# A minibinder against precorrin-6A reductase

A tyrosine projected from a helix of the target, precorrin-6A/cobalt-precorrin-6A reductase from Eubacteriales, and the starting minibinder gathered isoleucine, glutamate and tyrosine side chains around its ring.

Target sequence, possibly a single domain of the enzyme: MFRLLIFGGTTEGRKLAEYCAERAISAAVSVATRQGAALLPEGVRILCGRLDEEQMKELIRSGYSAVIDATHPYAVEATANIRRACEETGARYLRLIRESSASWGKTVPDMDSLIELL

Starting binder sequence: MSFSYIEYVYLFIELLLEFDPPFSGDIKIYKDEEGNTVLEIKARAEEKEYEYEIKARIKIDPNGKLKSISIKIKEEKIKKQ

The two are predicted to dock like this:
């Protein structure tokens, strides 16, 4: 019985996994590569390997409070599969994503991005 | 333990768990002009005959200290086309 299922080994995904391990929050992390898996802390369940949508549904059905999609922004197919798997299983879905930073101190207030998110 | 934006990510996830499935949303993380880490959160949830729109914004200064939290929850009766 796990609290979170985290997909992906982005910095945000790893930091969330580390937080869970430190706080003894039960989490499983699915990463596609062994290199991504090697960066994960002890104290979380590590699932290494590519999953298709049917495998994702089987995994999600095993019982998690929420599914956190922390895959890379360019992983459009993975995100689509995860979203669809969550939709079909009725799981809670949350996309965790870092936007590129404005290294020049110039961060545009993101009205256009907010409009697109609706 | 140092302040980390990821603690606020987790706390928001816990807030969302108060809603029954299905729900979906995103958490976007970026830096603003002052070097603050900003979490912008949008989620939608359904419960009974209502839809909920959840918007939150959490700002953390460069030293890891919480600067502001804003959370808005809107409730609308379900209207499908």
């Amino acid at each position: 019985m796990f609290r979170l299922l985290i997909f992906g080994g982005t910095t945000e995904g790893r930091k969330l996994a580390e937080y869970c391990a430190e706080r003894a929050i039960s989490a499983a992390v699915s990463v596609a590569t062994r290199q991504g898996a090697a960066l994960l802390p002890e104290g979380v369940r590590i699932l290494c390997g590519r999953l298709d949508e049917e495998q994702m549904k089987e995994l999600i059905r095993s019982g998690y409070s929420a599914v956190i999609d922390a895959t890379h922004p360019y992983a459009v197919e993975a995100t689509a599969n995860i979203r669809r798997a969550c939709e079909e299983t009725g799981a809670r879905y949350l996309r965790l994503i870092r936007e590129s930073s404005a290294s020049w101190g110039k961060t545009v207030p993101d009205m256009d991005s907010l409009i697109e998110l609706l | 333990m140092s302040f980390s934006y990821i603690e606020y990510v987790y706390l928001f996830i816990e807030l969302l768990l108060e809603f029954d499935p299905p729900f979906s949303g995103d958490i976007k993380i970026y830096k603003d002009e002052e070097g603050n880490t900003v979490l912008e959160i949008k989620a939608r949830a359904e419960e009974k005959e209502y839809e909920y729109e959840i918007k939150a914004r959490i700002k953390i200064d460069p030293n890891g200290k919480l600067k502001s939290i804003s959370i808005k929850i809107k409730e609308e009766k379900i209207k499908k086309q």

The binder's helix lay across that tyrosine, target Y19, and nearby nonpolar side chains. A loop then passed target R92, and the first strand paired with the backbone of target Y93, R95, I97 and E99.

Structures and binding changes alike were computed, not measured, and reflect a model's assessment of each interface. Each mutant was made from and compared with the baseline, the best design up to that point. Residues belong to the binder unless marked as the target's.

## The start of the helix and the end of the strand

The first mutant combined I6→L and E33→Q. In the helix, I6 had rested against target K15, L16 and Y19, while loop residue E33 touched target K106. The pair was predicted to be strongly deleterious. The model could not place the binder reliably, so no new contacts could be read. Leucine's different branching may have fitted poorly, although the two substitutions were not separated.

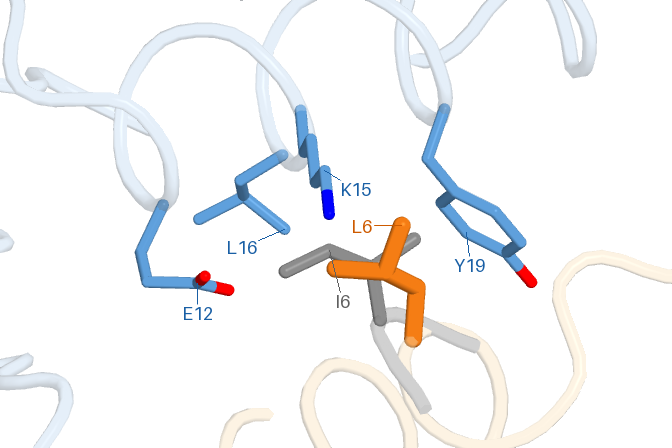
I6→L, with the old side chain in gray, the new one in orange, and target E12, K15, L16 and Y19 in blue. In every panel, a dashed line is a polar contact in that particular model; the text goes by what most predictions agree on, which may be fewer bonds.

Next came K31→E in the first strand and K72→N in the fourth, replacing lysines that had no lasting contact with the target. Predicted affinity was higher, and this mutant became the baseline. E31 grazed target R98, N72 stayed clear, and L17 gained a backbone hydrogen bond to target R92. Exchanging a positive charge for a negative one near an arginine may have contributed.

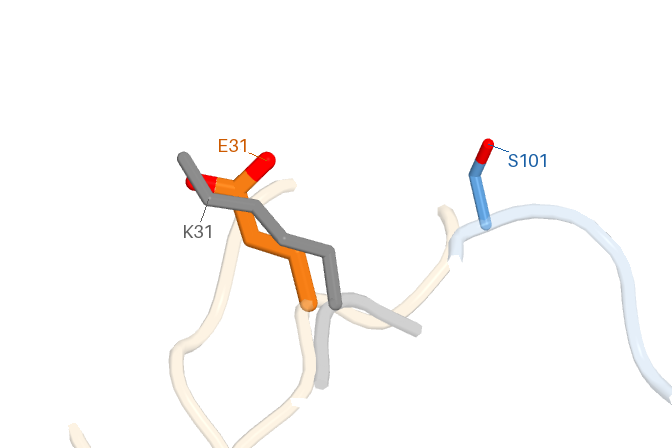
K31→E beside target S101.

Y5→F was paired with P21→R. Helix residue Y5 had hydrogen-bonded to target E12 and R98 and leaned on target K15, and P21 in the loop had touched target R92. The mutant was less likely to bind, by the model. F5 kept only the contact with target K15, R21 made a backbone hydrogen bond to target R92, and the binder shifted, with I13 leaving target L94. Phenylalanine lacks tyrosine's hydroxyl, a plausible cause, though removing proline could also have loosened the loop.

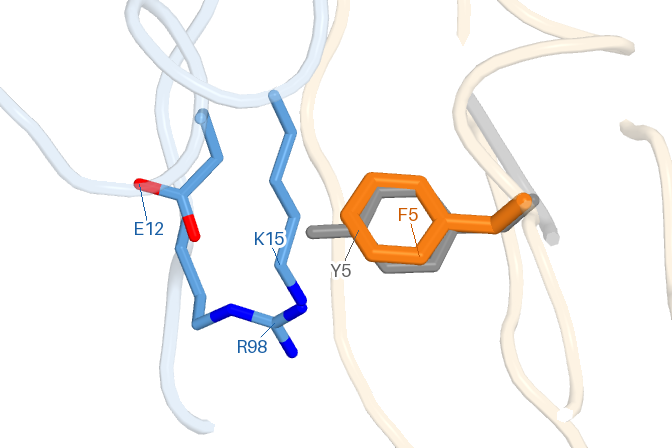
Y5→F with target E12, K15 and R98, the old binder superimposed on the new pose.

The helix then received I6→Y and L16→I. I6 had contacted target K15, L16 and Y19, and the binder's own L16 had covered target L94. These substitutions were expected to hurt. Y6 kept the old partners and reached target E12, but I16 only brushed target R92 and L94. Among other rearrangements, Y5 lost target K15 and Y10 lost target L16. The larger ring may have displaced its neighbors, or isoleucine may have covered the target leucine less well.

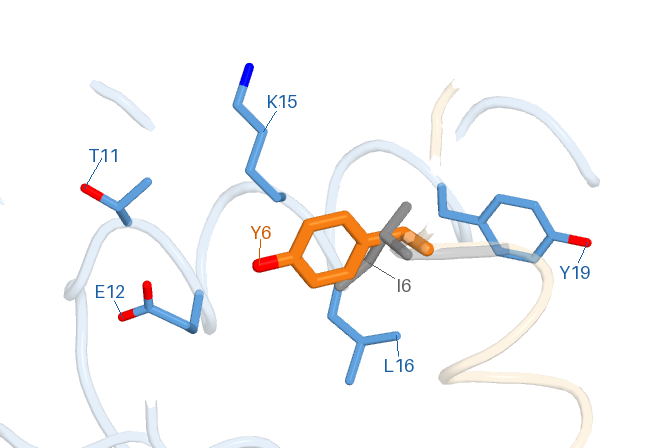
I6→Y among target T11, E12, K15, L16 and Y19.

## The helix, the loop and the paired strand

One mutant carried L17→E, S24→T, I69→K and I71→L. Near the end of the helix, L17 had contacted target S65 and R92, while S24 in the first strand grazed target Y93. Neither isoleucine, both in the fourth strand, held a target contact. The set was predicted to be beneficial and was carried forward. E17 formed a salt bridge with target R3, T24 settled against target Y93, and K69 and L71 remained uninvolved. F12 and P22 gained packing as Y10, I13 and P21 lost some. The charge pair and threonine's extra methyl group were both reasonable explanations.

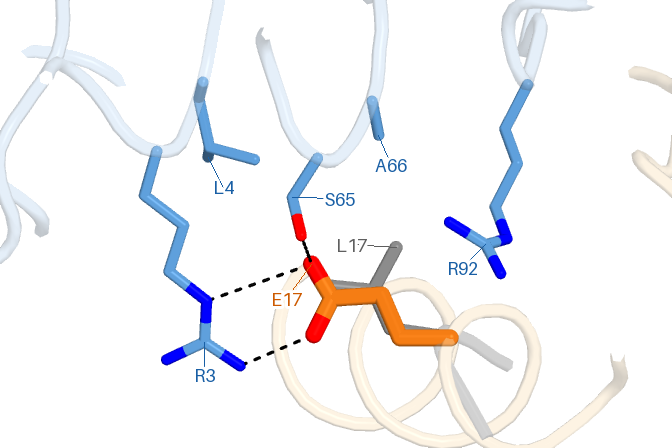
L17→E with target R3, L4, S65, A66 and R92.

Y5→H, F23→L, I29→M and E31→H followed. Y5 had touched target E12 and hydrogen-bonded to target R98, and loop residue F23 had paired with the backbone of target Y93. In the strand, I29 had lain against target L96 and R98, and E31 had skimmed target S101. Predicted affinity was much lower. The backbone pairing survived and L23 reached target R92, but H5 bonded to target E12 instead of R98, M29 lost target L96, and H31 made only glancing contacts. Histidine's shorter reach and looser packing at position 29 may both have mattered.

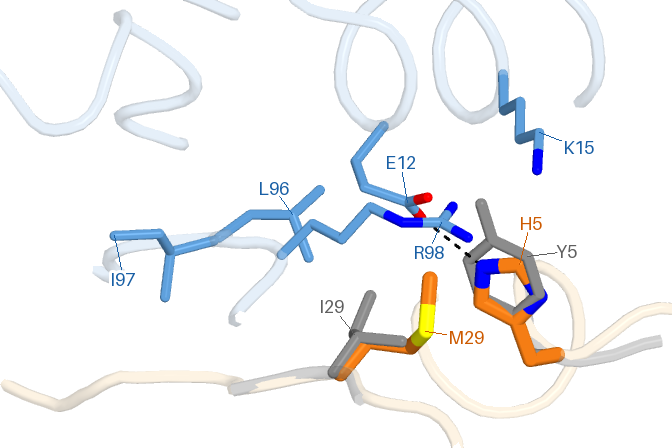
I29→M and Y5→H with target E12, K15, L96, I97 and R98.

Another mutant joined S2→P, Y5→P, I60→L and I78→K. Only Y5 had engaged the target, at its E12 and R98; S2 and I78 lay in loops and I60 in the third strand. The model judged binding less likely. None of the new residues made a stable target contact. Proline could not replace tyrosine's side-chain hydrogen bond, which probably contributed, though effects of the other substitutions on the fold could not be excluded.

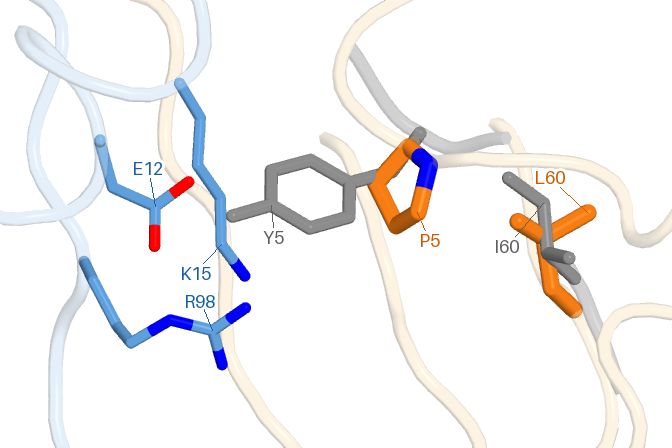
Y5→P and I60→L, shown with target E12, K15 and R98.

The loop substitutions F3→M and F23→I came next. F3 had no persistent partner, and F23 had held target Y93 through its backbone. The result was predicted to be neutral, so the baseline stood. M3 remained free, while I23 kept the backbone bond, added another to target A91 and touched target R92. Losses elsewhere, including the salt bridge from K28 to target E99, may have offset these gains.

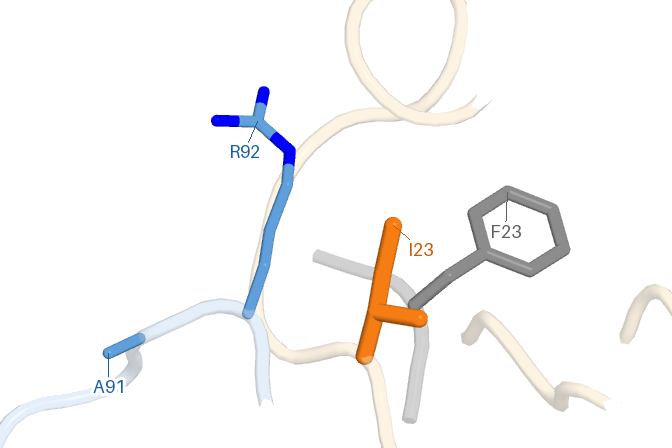
F23→I next to target A91 and R92.

I6→A was combined with T24→V, G25→M and Y30→E in the first strand. I6 had sat against target K15, L16 and Y19, and T24 against target Y93. G25 had paired with the backbone of target Y93 and R95, and Y30 had lightly touched the stretch around target E99. The combination was expected to hurt badly. A6 retained only target Y19, V24 scarcely reached target Y93, and Y5 lost its bond to target R98. M25 met target L94 and E30 met target A102. Alanine probably left a gap between the helices, but its share of the loss was uncertain.

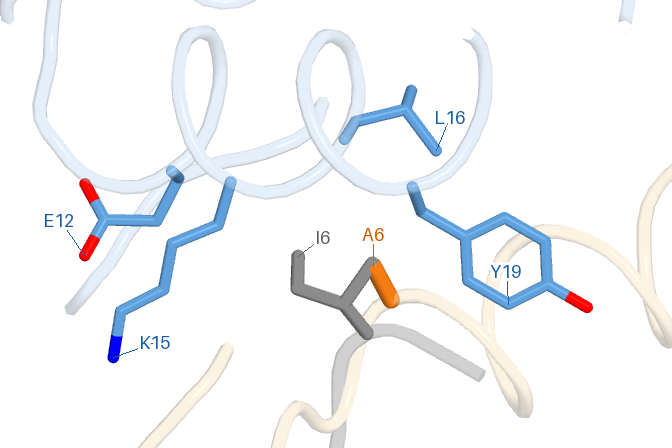
I6→A facing target E12, K15, L16 and Y19.

## The end of the helix, the sheet and the loop

E14→K and D26→I each removed an acidic side chain. Helix residue E14 had just reached target R3, and strand residue D26 had rested on target R95. Predicted affinity rose, making this mutant the baseline. K14 and I13 now lay against target F2, Y10 left target L4, and I26 spanned target R95 and I97. Isoleucine favors strands and may have suited the nonpolar surface formed by the arginine's stem and the target isoleucine. Lysine's long chain could likewise have suited the phenylalanine ring.

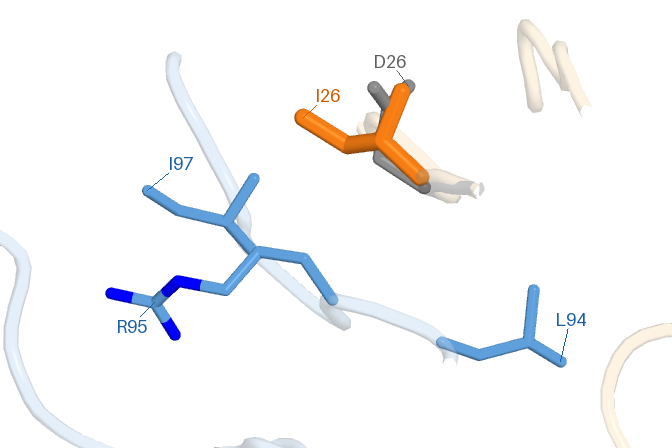
D26→I alongside target L94, R95 and I97.

A45→V in the second strand and S70→T in the fourth altered residues with no regular target partner. The pair was predicted to be deleterious. Neither new side chain engaged the target, yet I13 traded target F2 for target L16 and L94, and P22 lost target G90 and R92. An indirect effect through the fold was possible, but the contacts offered no clear cause.

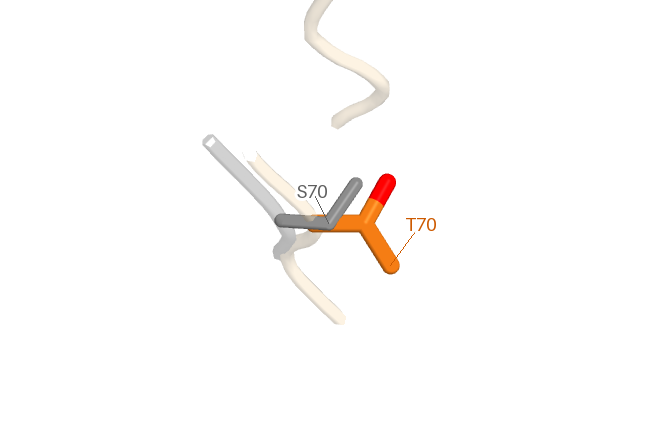
S70→T, with the old binder overlaid on the new pose and no target residue near enough to draw.

The next mutant contained E17→Y, P22→E, I26→E and Y30→T. In the baseline, E17 touched target F2, P22 lay on target G90 and R92, I26 covered target R95 and I97, and Y30 brushed target R98. By the model, it was less likely to bind. Y17 added target S65 and R92, T30 met target E99, and E26 kept the old partners. However, E22 only grazed target R92, F19 lost its backbone bond to that arginine, and I13 left target F2 and L4. A disturbed loop or a charge returning to position 26 could have been responsible.

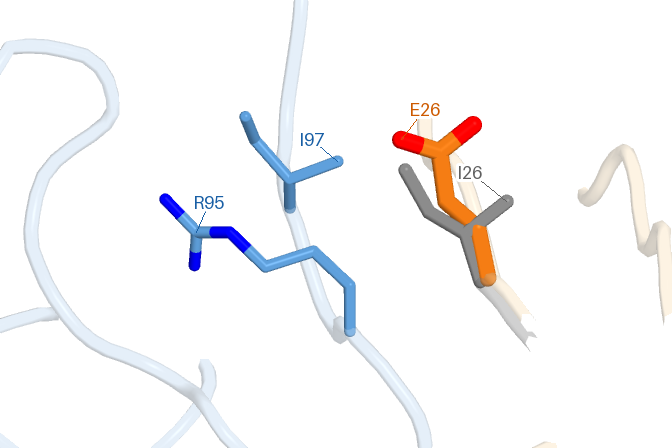
I26→E with target R95 and I97, the old binder superimposed on the new pose.

P22→L was then tried with S70→T. The loop proline had contacted target G90 and R92, whereas S70 lay outside the interface. Predicted affinity fell. L22 kept only target G90, and T70 stayed clear. P21 and F23 picked up contacts with target R92, but F12 lost target L94 and T24 lost target Y93. Proline's rigid ring may have helped position the segments on either side of it.

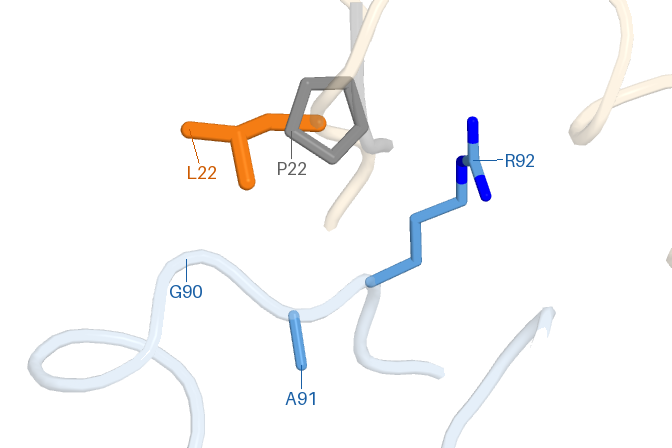
P22→L near target G90, A91 and R92, with the old binder overlaid on the new pose.

## The periphery and the face of the helix

E33→K reversed a charge in a loop, and R57→K preserved one in the third strand. Neither original residue held a target contact in this baseline. The prediction was essentially unchanged, and the pair was not adopted. Both lysines also stayed off the target, which probably explained the tolerance.

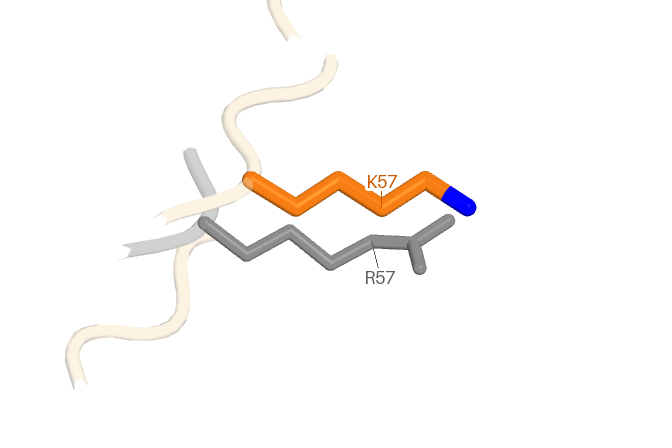
R57→K, with no target residue close enough to show.

E33→K appeared again with S70→T, another position without a target partner. This mutant was about as likely to bind as the baseline, by the model, and was set aside. Neither new residue engaged the target. The apparent tolerance of T70 suggested that A45→V and P22→L had caused the earlier losses, although neither was tested alone.

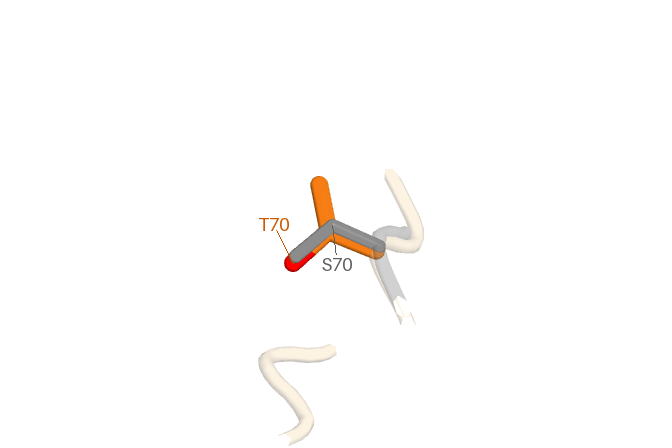
S70→T, with the old binder placed on the new pose and no target residue within drawing range.

F3→Y accompanied I26→V. By now F3 rested against target E18, Y19 and E22, while I26 covered target R95 and I97. The substitutions were predicted to be neutral, leaving the baseline in place. Y3 hydrogen-bonded to target E18 but lost target Y19, and V26 exchanged target I97 for L118. These conservative changes seemed to trade contacts of similar value.

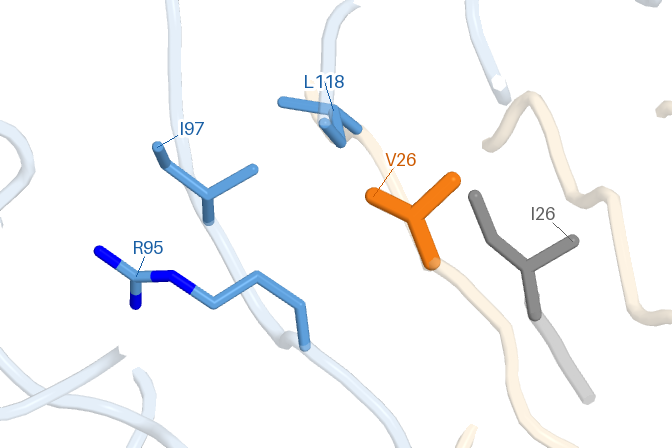
I26→V with target R95, I97 and L118.

F12→V, L16→E, F19→A and E31→Q were made together. Helix residues F12 and L16 had lain against target L94, L16 and loop residue F19 had made backbone hydrogen bonds to target R92, and E31 had skimmed target R98. Predicted affinity dropped sharply. No dependable arrangement of the complex emerged, so the new contacts were unknown. Shrinking the aromatic residues and placing a charge beside target L94 may have disrupted nonpolar packing, at the interface or within the binder.

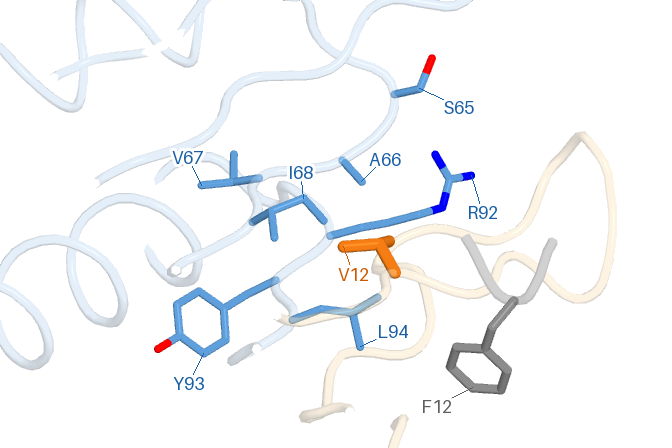
F12→V, with the mutant laid onto the earlier design's pose near target S65, I68, R92, Y93 and L94.

L11→E in the helix was combined with S70→T, neither original residue having a consistent target contact. The pair was expected neither to help nor to hurt, and was not kept. Both replacements stayed out of the interface, suggesting that the helix could accept a charge where it did not meet the target.

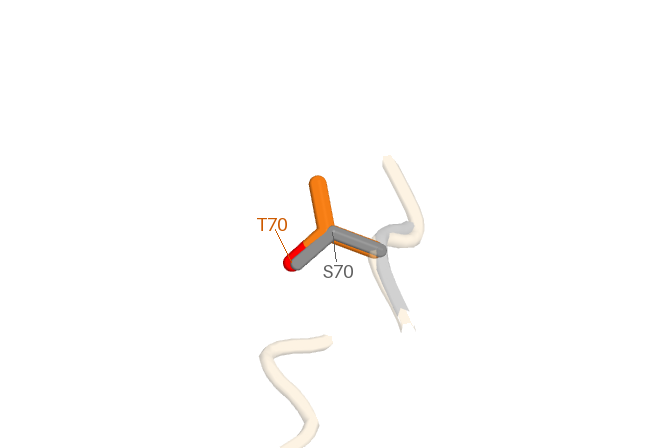
S70→T, with the old binder aligned to the new pose and no target residue near enough to appear.

## The whole interface

The best design was the baseline established by E14→K and D26→I, which also carried L17→E, S24→T, K31→E, I69→K, I71→L and K72→N. The model was confident of its interface and rated it far more likely to bind than the starting design.

Final binder sequence: MSFSYIEYVYLFIKLLEEFDPPFTGIIKIYEDEEGNTVLEIKARAEEKEYEYEIKARIKIDPNGKLKSKSLNIKEEKIKKQ

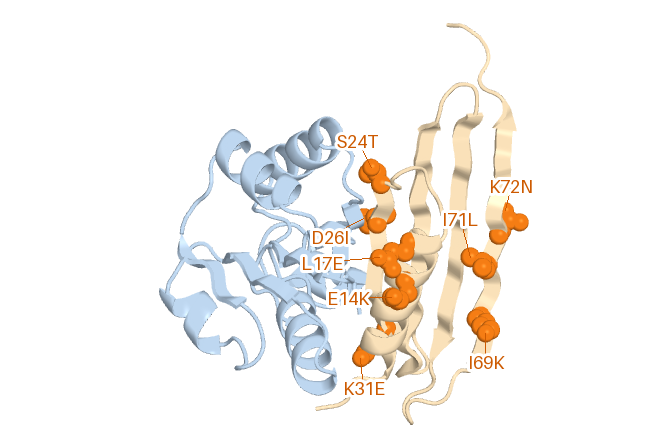
The final complex, with the target in pale blue, the binder in pale orange, and side chains that differ from the start as orange spheres.

The predictions favored a helix covering the target's nonpolar surface, joined to a strand whose backbone, from F23 to I29, paired with target Y93 through E99. Early in the helix, they favored tyrosine at position 5, for hydrogen bonds to target E12 and R98, and isoleucine at position 6, against target K15, L16 and Y19. Further along, bulky Y10 and I13 met the patch around target F2, while nonpolar F12 and L16 covered target L94. In the loop and strand, the preferred designs had proline at 22, threonine at 24, isoleucine or valine at 26, and isoleucine at 29. Charged residues were accommodated at the margins, at positions 14, 17, 28 and 31.

The predictions disfavored mutants that replaced Y5, I6 or P22, stripped the nonpolar cover from target L94, or put glutamate at 26, and even the one that enlarged A45 away from the interface. Because substitutions always came in groups, each of these single-position preferences remained an inference.